# Shaping a nanobody against PurS

This site on PurS, a subunit of phosphoribosylformylglycinamidine synthase from Chloroflexota, sets an acidic helix beside strands that mix hydrophobic and polar side chains. A binder has to cover the greasy surface without stripping water from charged groups and leaving them unpaired.

Target sequence: MLIYNYEVKILYKDNVNDPQGLTITESANRIGFDGIKSIRSGKIFMVEIESDSAENAENAVAEISDKLLSNPIIEKFSFEKL

Starting nanobody: QLQLVESGGGLVQPGGSLRLSCEASGFIFSAFTMGWYRQAPGKQRELVAYIDSFDNTNYADSVKGRFTISRDNAKNTVYLQMNSLRPEDTAIYYCAKLSGSVSDEENFYWGKGTPVTVSS

Folding the sequences together gives this model.
């Protein structure tokens, strides 16, 4: 068994509203960043997993990202082995 | 179980276009970076393009501006639109499910390939 580390990034899908990003964009314009047209927010999860192979670890991270870390109706995710 | 099935290859004249398709099954398609690679006779297999889970794309310099990779997660399919084809593009084109690192080609899953011939 080895320890594997992954970074999982979660973003809203392109056609999904992001209230936090909209509020931050508005605030940026108010304080003088007039050229900023859009800011979108997201989440990063740092995942440590014990597994007997890199393949099994990768599949487990894909599954937990799909089933727990993201809402696949409104979000998309990607992960990277560190 | 895991399966990648390429289609759309064939014979085309220089300057022509082809669209390759790769239908995937046996894994969470939307979670993984997908790619197209090619191997010409007597040469090493080389990257053509890949597309990640966020639809960010990367292209080999030799195909930039001529080829477009895209994906349709609802159909578990990745595409390669090849325009302005040249004889140098002649190769067997392979669909790949990339492992977590793009440098780990020995850990990728590969399709059987679809041949593309560009000849006058």
């Amino acid at each position: 068994m080895l320890i594997y580390n992954y970074e999982v990034k979660i973003l809203y899908k392109d056609n999904v509203n992001d209230p936090q990003g909209l509020t931050i964009t508005e605030s940026a314009n108010r304080i003088g960043f007039d050229g900023i047209k859009s800011i979108r927010s997201g989440k990063i999860f740092m995942v440590e997993i014990e597994s007997d192979s890199a393949e099994n670890a990768e599949n487990a991270v894909a599954e937990i990202s799909d089933k727990l870390l993201s809402n696949p109706i409104i979000e998309k995710f990607s992960f990277e082995k560190l | 179980q895991l399966q990648l099935v390429e289609s759309g290859g064939g014979l085309v004249q220089p300057g022509g276009s082809l669209r390759l398709s790769c239908e995937a099954s046996g894994f969470i398609f939307s979670a993984f970076t997908m790619g197209w690679y090619r191997q010409a006779p007597g040469k090493q297999r080389e990257l053509v393009a890949y597309i990640d889970s966020f639809d960010n794309t990367n292209y080999a310099d030799s195909v930039k501006g001529r080829f477009t990779i895209s994906r349709d997660n609802a159909k578990n399919t990745v595409y390669l639109q090849m325009n302005s084809l040249r004889p140098e593009d002649t190769a067997i084109y392979y669909c790949a499910k990339l492992s977590g690192s793009v440098s780990d080609e020995e850990n990728f899953y590969w399709g059987k390939g679809t041949p593309v011939t560009v000849s006058s």

All structures and binding changes here are computational predictions, not observations. Residues are numbered sequentially along each chain, not by an antibody scheme.

## 1. Tyrosine in place of Phe54

Tyrosine in place of the binder's Phe54 produces much weaker predicted binding. This CDR2 phenylalanine lies against the target's Lys9, Leu11, Lys76, Phe77 and Ser78, whereas the variant cannot be placed reliably. The added hydroxyl may be hard to accommodate there. The starting design remains the running best.

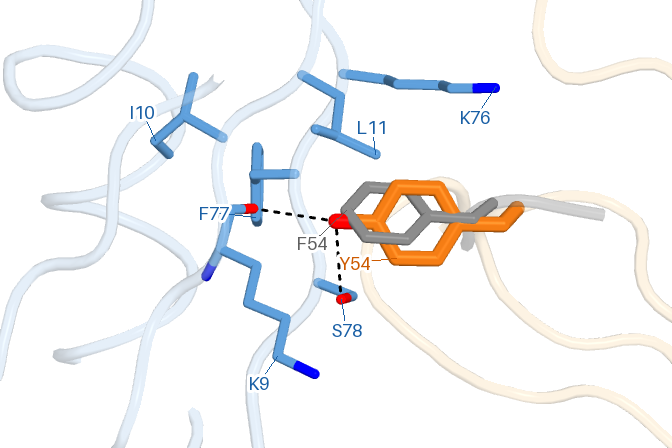
Tyrosine in place of Phe54, with the old side chain gray, the new one orange, and target residues including Leu11 and Lys76 blue. In every panel, a dashed line is a polar contact in that particular model; the text follows the consensus of the predictions, so the two can differ.

## 2. Methionine in place of Ala31

The binder bearing methionine in place of Ala31 is predicted to fall far short of the running best. The small CDR1 alanine rests on target Phe77. With methionine, no dependable complex emerges, which suggests too little room for a long side chain.

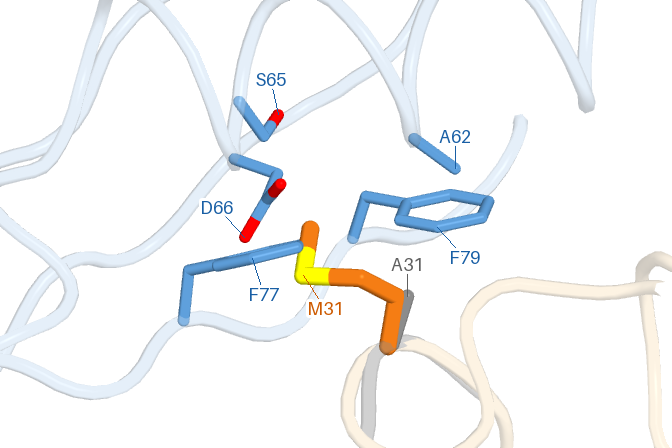
Methionine in place of Ala31, overlaid on the earlier pose near target Phe77 and Phe79.

## 3. Lysine in place of Ile28, tyrosine in place of Lys97

With lysine in place of Ile28 and tyrosine in place of Lys97, computed affinity goes down sharply. Ile28 in CDR1 covers target Ala62, Glu63 and Asp66, while Lys97 in CDR3 only grazes target Glu58. The variant's placement is uncertain. Lost packing on the helix could outweigh any attraction lysine brings, but neither mutation is tested alone.

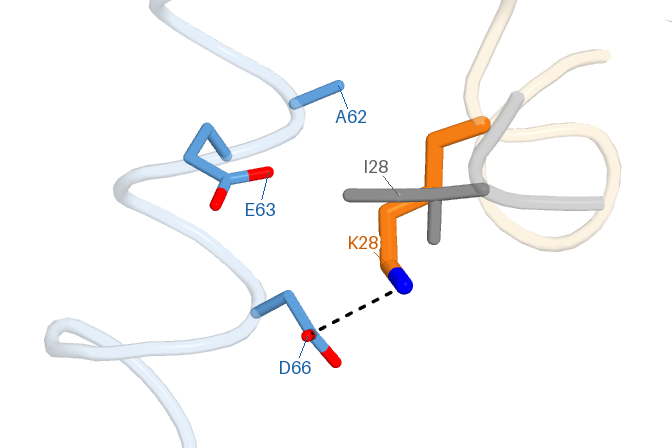
Lysine in place of Ile28, beside target Ala62, Glu63 and Asp66.

## 4. Leucine in place of Ala31, isoleucine in place of Phe32

The variant with leucine in place of Ala31 and isoleucine in place of Phe32 is modelled to engage the target far less strongly than the running best. Beside the alanine's contact with target Phe77, the binder's Phe32 spans target Glu58, Ala62 and Phe79. No trustworthy arrangement replaces these contacts. Crowding at 31, loss of the ring at 32, or both may be responsible.

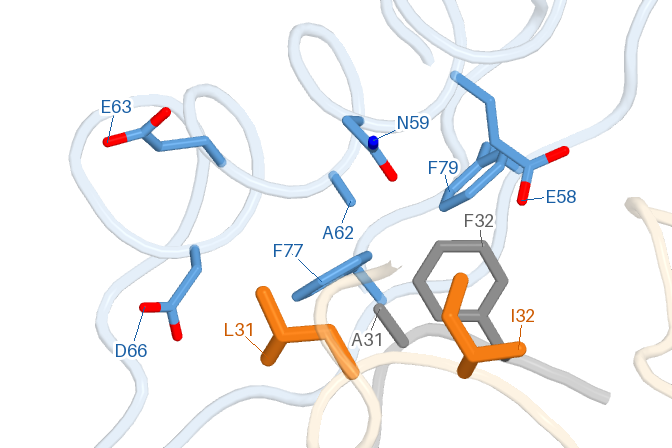
Leucine in place of Ala31 and isoleucine in place of Phe32, near target Ala62, Phe77 and Phe79.

## 5. Glycine in place of Ala31, leucine in place of Phe54

Together, glycine in place of Ala31 and leucine in place of Phe54 strengthen the predicted interaction. Glycine just brushes target Phe77 and Phe79. Leucine keeps the old ring's contacts with target Leu11, Lys76 and Ser78, though not Lys9 or, in this model, Phe77. The binder's Ser53 also stops resting on target Ser78.

These reduced contacts do not explain the gain. Smaller residues may let the loops settle more comfortably, but the credit cannot be divided. Both mutations pass into the new running best.

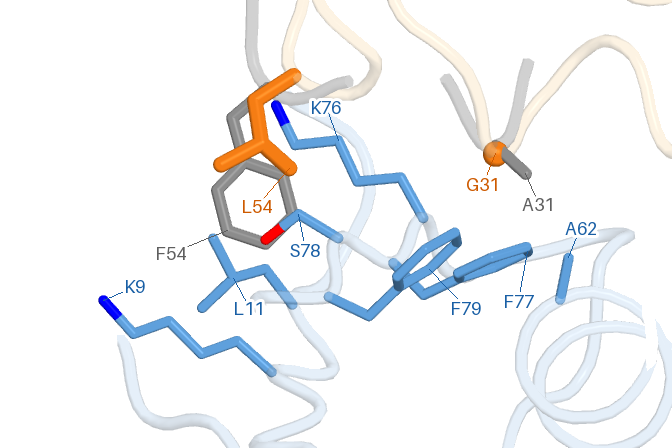
Glycine in place of Ala31 and leucine in place of Phe54, near target Leu11, Lys76, Phe77 and Phe79.

## 6. Arginine in place of Ser30

With arginine in place of Ser30, predicted affinity rises greatly. The CDR1 serine hardly reaches target Asp66 and Phe77. Arginine forms a salt bridge with the target's Asp66, hydrogen bonds to its Ser70 and Glu75 backbone, and lies against its Pro72 and Phe77.

Arginine seems well matched to this mixed surface: its long stem can cover nonpolar atoms while its charged guanidinium tip donates hydrogen bonds in several directions. Arg30 joins Gly31 and Leu54 in the running best.

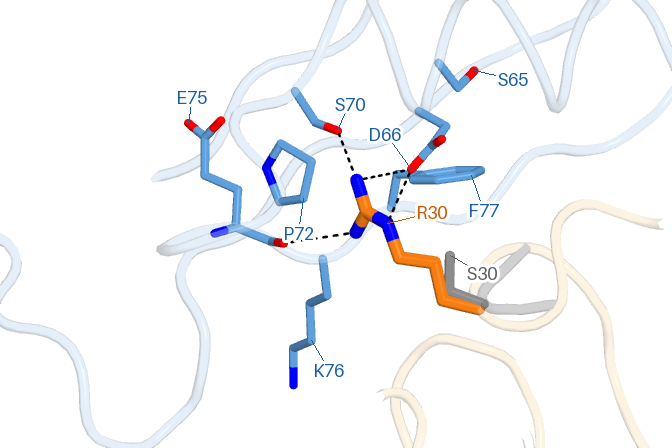
Arginine in place of Ser30, among target Asp66, Ser70, Pro72, Glu75 and Phe77.

## 7. Lysine in place of Arg30, isoleucine in place of Leu54

Lysine in place of Arg30 with isoleucine in place of Leu54 produces far weaker modelled binding. Lysine retains the salt bridge to target Asp66 and contact with Phe77, but loses the target's Ser70, Glu75 and Pro72.

In the running best, Leu54 touches target Leu11, Lys76, Phe77 and Ser78, of which isoleucine keeps only Leu11 and Lys76. Both sets of losses may matter, and a new salt bridge from binder Lys97 to target Glu58 does not make up for them.

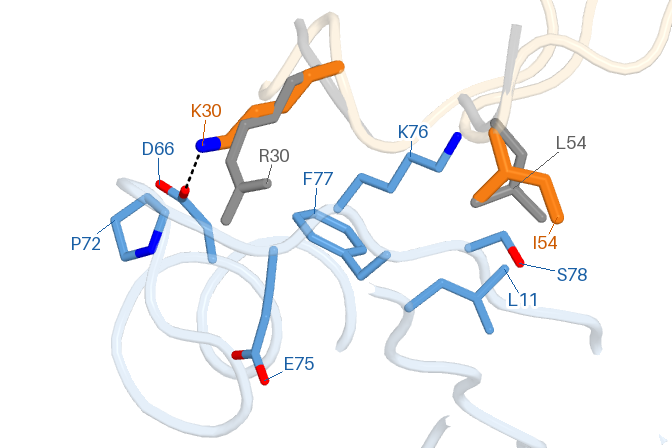
Lysine in place of Arg30 and isoleucine in place of Leu54, near target Leu11, Asp66 and Phe77.

## 8. Tyrosine in place of Phe32, threonine in place of Gly100

The binder bearing tyrosine in place of Phe32 and threonine in place of Gly100 is predicted to perform much like the running best. Tyrosine preserves the ring's packing and hydrogen bonds to target Glu58, while threonine in CDR3 gives up glycine's faint contact with that glutamate. Binder Arg30 gains a hydrogen bond to the target's Asp66 backbone, but binder Ser99 loses its bond to target Glu58. The changes may cancel, and neither mutation is kept.

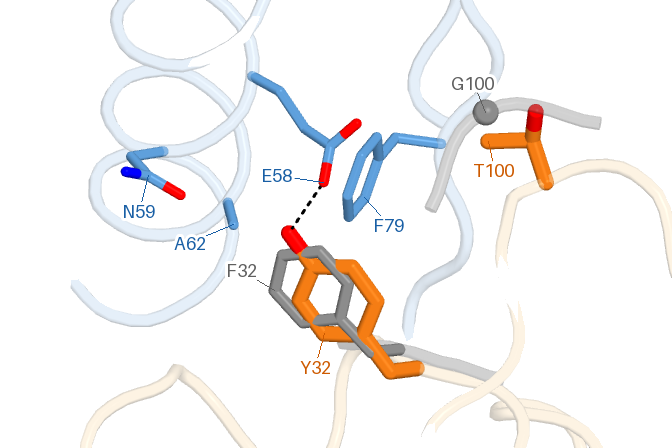
Tyrosine in place of Phe32 and threonine in place of Gly100, near target Glu58 and Phe79.

## 9. Lysine in place of Arg30, proline in place of Thr57

With lysine in place of Arg30 and proline in place of Thr57, expected affinity goes down steeply. Lysine again pairs with target Asp66 but misses Ser70, Pro72 and Glu75. Position 57 in CDR2 makes no lasting target contact with either side chain. Charge alone thus seems insufficient at 30, although proline could also disturb its own loop.

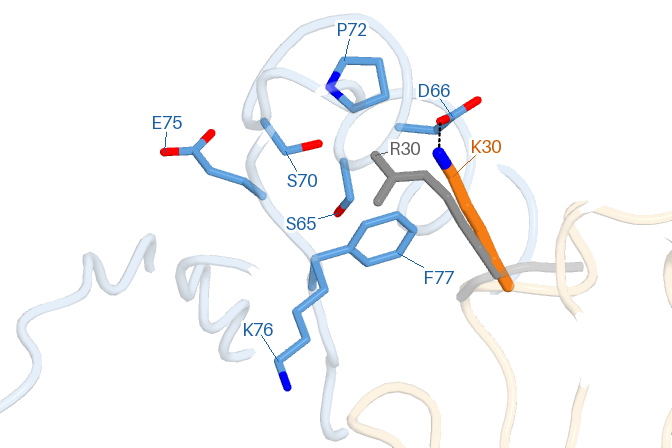
Lysine in place of Arg30, near target Asp66, Ser70 and Glu75.

## 10. Tyrosine in place of Phe32, isoleucine in place of Leu54

The variant with tyrosine in place of Phe32 and isoleucine in place of Leu54 is computed to engage the target less strongly than the running best. Tyrosine keeps its packing and bonds to target Glu58, while isoleucine again loses target Phe77 and Ser78. Since variant 8 tolerates tyrosine, isoleucine is the likelier cause, perhaps because branching next to the backbone fits this strand poorly.

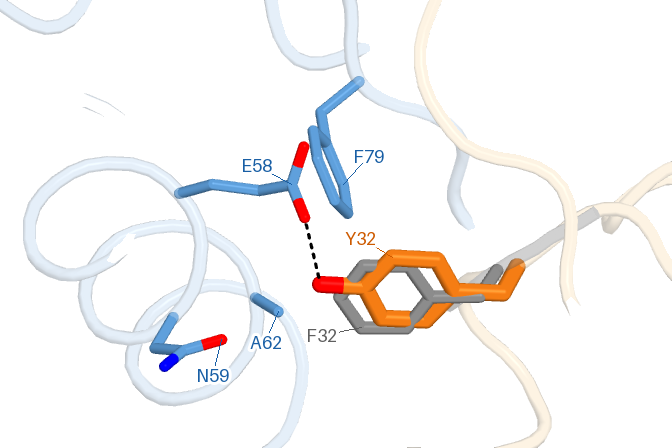
Tyrosine in place of Phe32, beside target Glu58, Ala62 and Phe79.

## 11. Glutamine in place of Leu54 and Lys97

Glutamine in place of both Leu54 and Lys97 greatly weakens the predicted interaction. Gln54 touches target Lys76 and Ser78 and hydrogen bonds to the serine, but leaves target Leu11 and Phe77. Gln97 loses lysine's light contact with target Glu58 and Asn59. Elsewhere, binder Ile28 reaches target Phe77, and binder Tyr109 hydrogen bonds to target Glu55. Lost hydrophobic packing at 54 plausibly outweighs these gains, though the mutation at 97 may contribute.

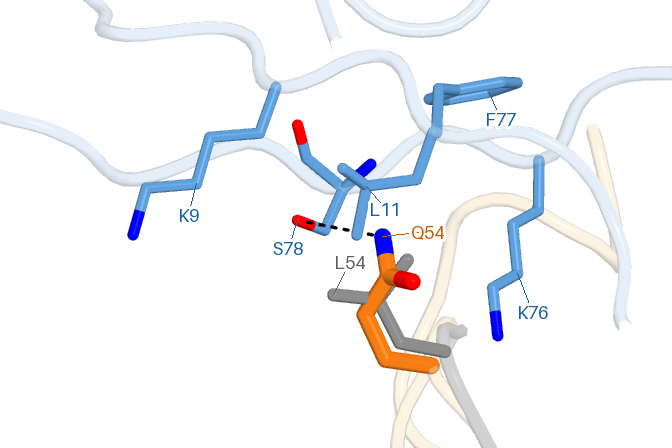
Glutamine in place of Leu54, near target Leu11, Lys76 and Ser78.

## 12. Proline in place of Phe32

With proline in place of Phe32, modelled affinity falls a long way. Packing across target Glu58, Ala62 and Phe79 shrinks to a glancing contact with Phe79. Proline lacks the aromatic ring's reach and may also reshape CDR1. In CDR2, Leu54 picks up target Lys9, and the binder's Asp55 forms a salt bridge with target Lys76 but approaches the like-charged target Asp14.

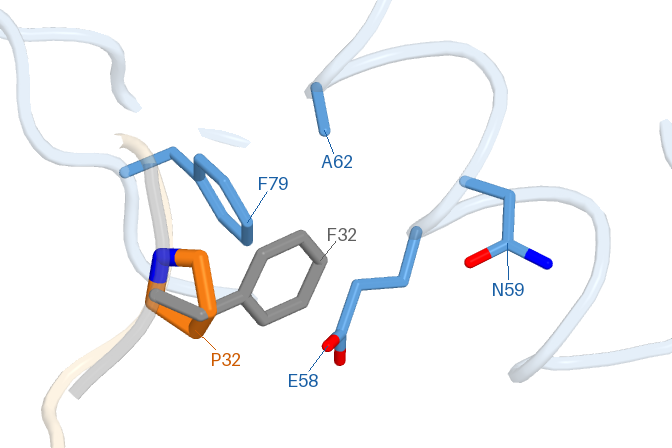
Proline in place of Phe32, near target Glu58, Ala62 and Phe79.

## 13. Tyrosine in place of Phe32

Tyrosine in place of Phe32, on its own, produces essentially unaltered predicted binding. The ring packs as before. As in variant 8, its hydroxyl bonds to target Glu58 while binder Ser99 lets go, and binder Arg30 gains a bond to the target's Asp66 backbone. Exchanging partners for the glutamate apparently brings little benefit, so Phe32 stays. This result also points to isoleucine as the liability in variant 10.

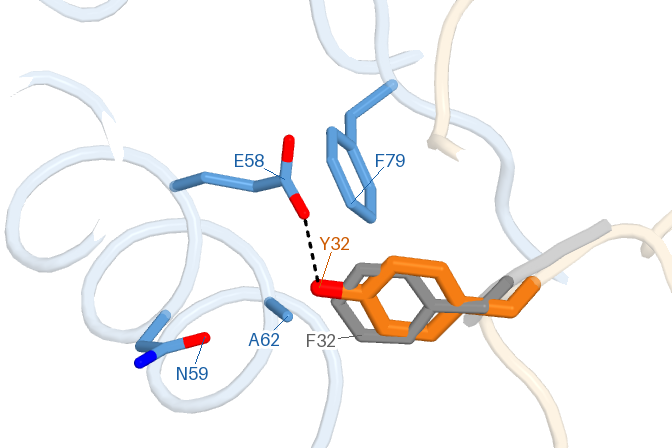
Tyrosine in place of Phe32, with target Glu58, Asn59, Ala62 and Phe79.

## 14. Leucine in place of Arg30

The binder bearing leucine in place of Arg30 is predicted to underperform the running best by a wide margin. It has no convincing position on the target. Leucine's side chain cannot reproduce arginine's bonds to target Asp66, Ser70 and Glu75, so hydrophobic bulk alone appears inadequate.

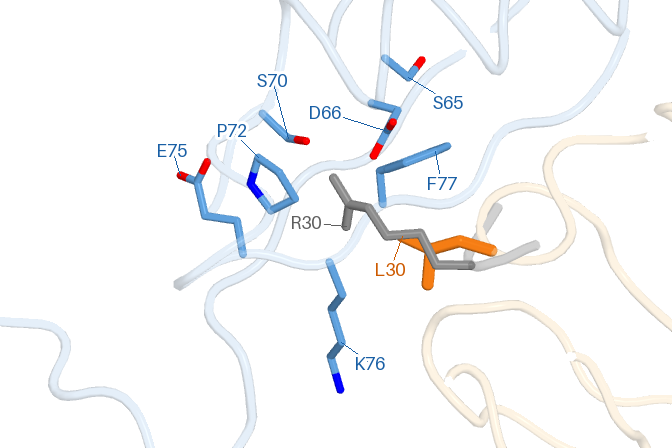
Leucine in place of Arg30, near target Asp66, Ser70 and Pro72.

## 15. Tyrosine in place of Arg30, phenylalanine in place of Gly31

With tyrosine in place of Arg30 and phenylalanine in place of Gly31, computed affinity goes down heavily. The complex is too uncertain to assign new contacts. Tyrosine lacks arginine's charge for target Asp66, and phenylalanine may crowd target Phe77 and Phe79, which glycine only skims. Either could account for the loss.

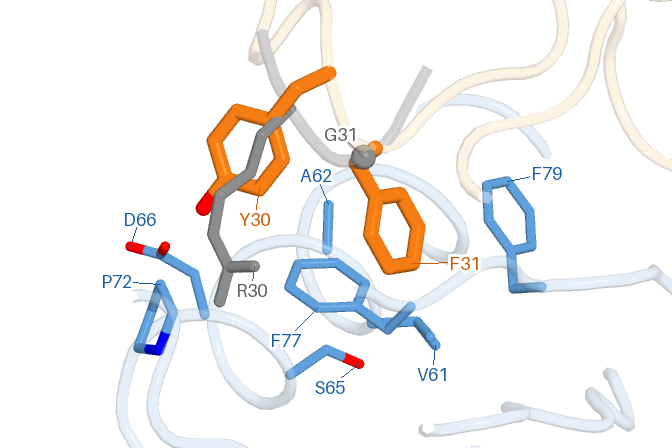
Tyrosine in place of Arg30 and phenylalanine in place of Gly31, near target Asp66, Phe77 and Phe79.

## 16. Lysine in place of Phe32

The variant with lysine in place of Phe32 is expected to engage the target much less strongly than the running best. Lysine makes a salt bridge with target Glu58 but gives up the ring's packing, including that on target Ala62 and Phe79. Binder Arg30 adds contacts with target Asp66, while binder Ser99 loses its bond to target Glu58. A charge pair seems a poor substitute for aromatic coverage here.

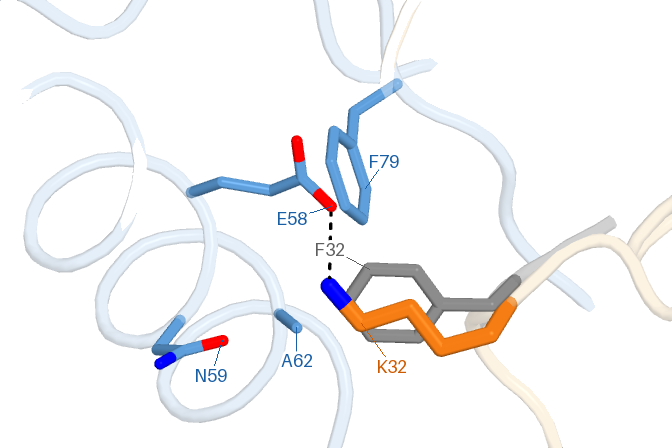
Lysine in place of Phe32, near target Glu58, Ala62 and Phe79.

## What PurS wants from a binder

The best design overall is variant 6, predicted to bind far better than the start. It carries arginine in place of Ser30, glycine in place of Ala31 and leucine in place of Phe54.

Final sequence: QLQLVESGGGLVQPGGSLRLSCEASGFIFRGFTMGWYRQAPGKQRELVAYIDSLDNTNYADSVKGRFTISRDNAKNTVYLQMNSLRPEDTAIYYCAKLSGSVSDEENFYWGKGTPVTVSS

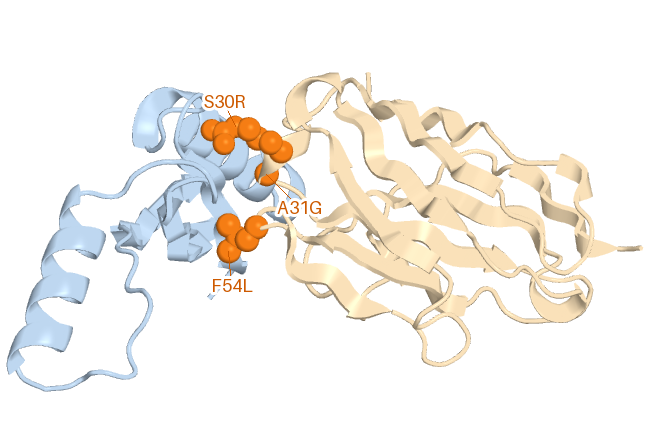
The whole final complex, with the target pale blue, the binder pale orange and the side chains that differ from the start as orange spheres.

The predictions favor an interface led by CDR1. Arginine at 30 gives the clearest gain, combining a salt bridge to target Asp66 with hydrogen bonds and packing that lysine only partly reproduces. Beside it, they favor a very small residue at 31 and an aromatic ring, phenylalanine or tyrosine, at 32 over target Ala62 and Phe79. The binder's Ile28 covers the helix, although its individual importance is untested.

In CDR2, the favored design has leucine at 54 against target Leu11 and Lys76 through Ser78. Hydrogen bonds from binder Ser53 to the target's Phe77 backbone and from binder Ser99 to target Glu58 complete the interface.

The predictions argue against bulk at 31, against tyrosine and probably isoleucine at 54, and against giving up hydrophobic packing for an isolated salt bridge or hydrogen bond.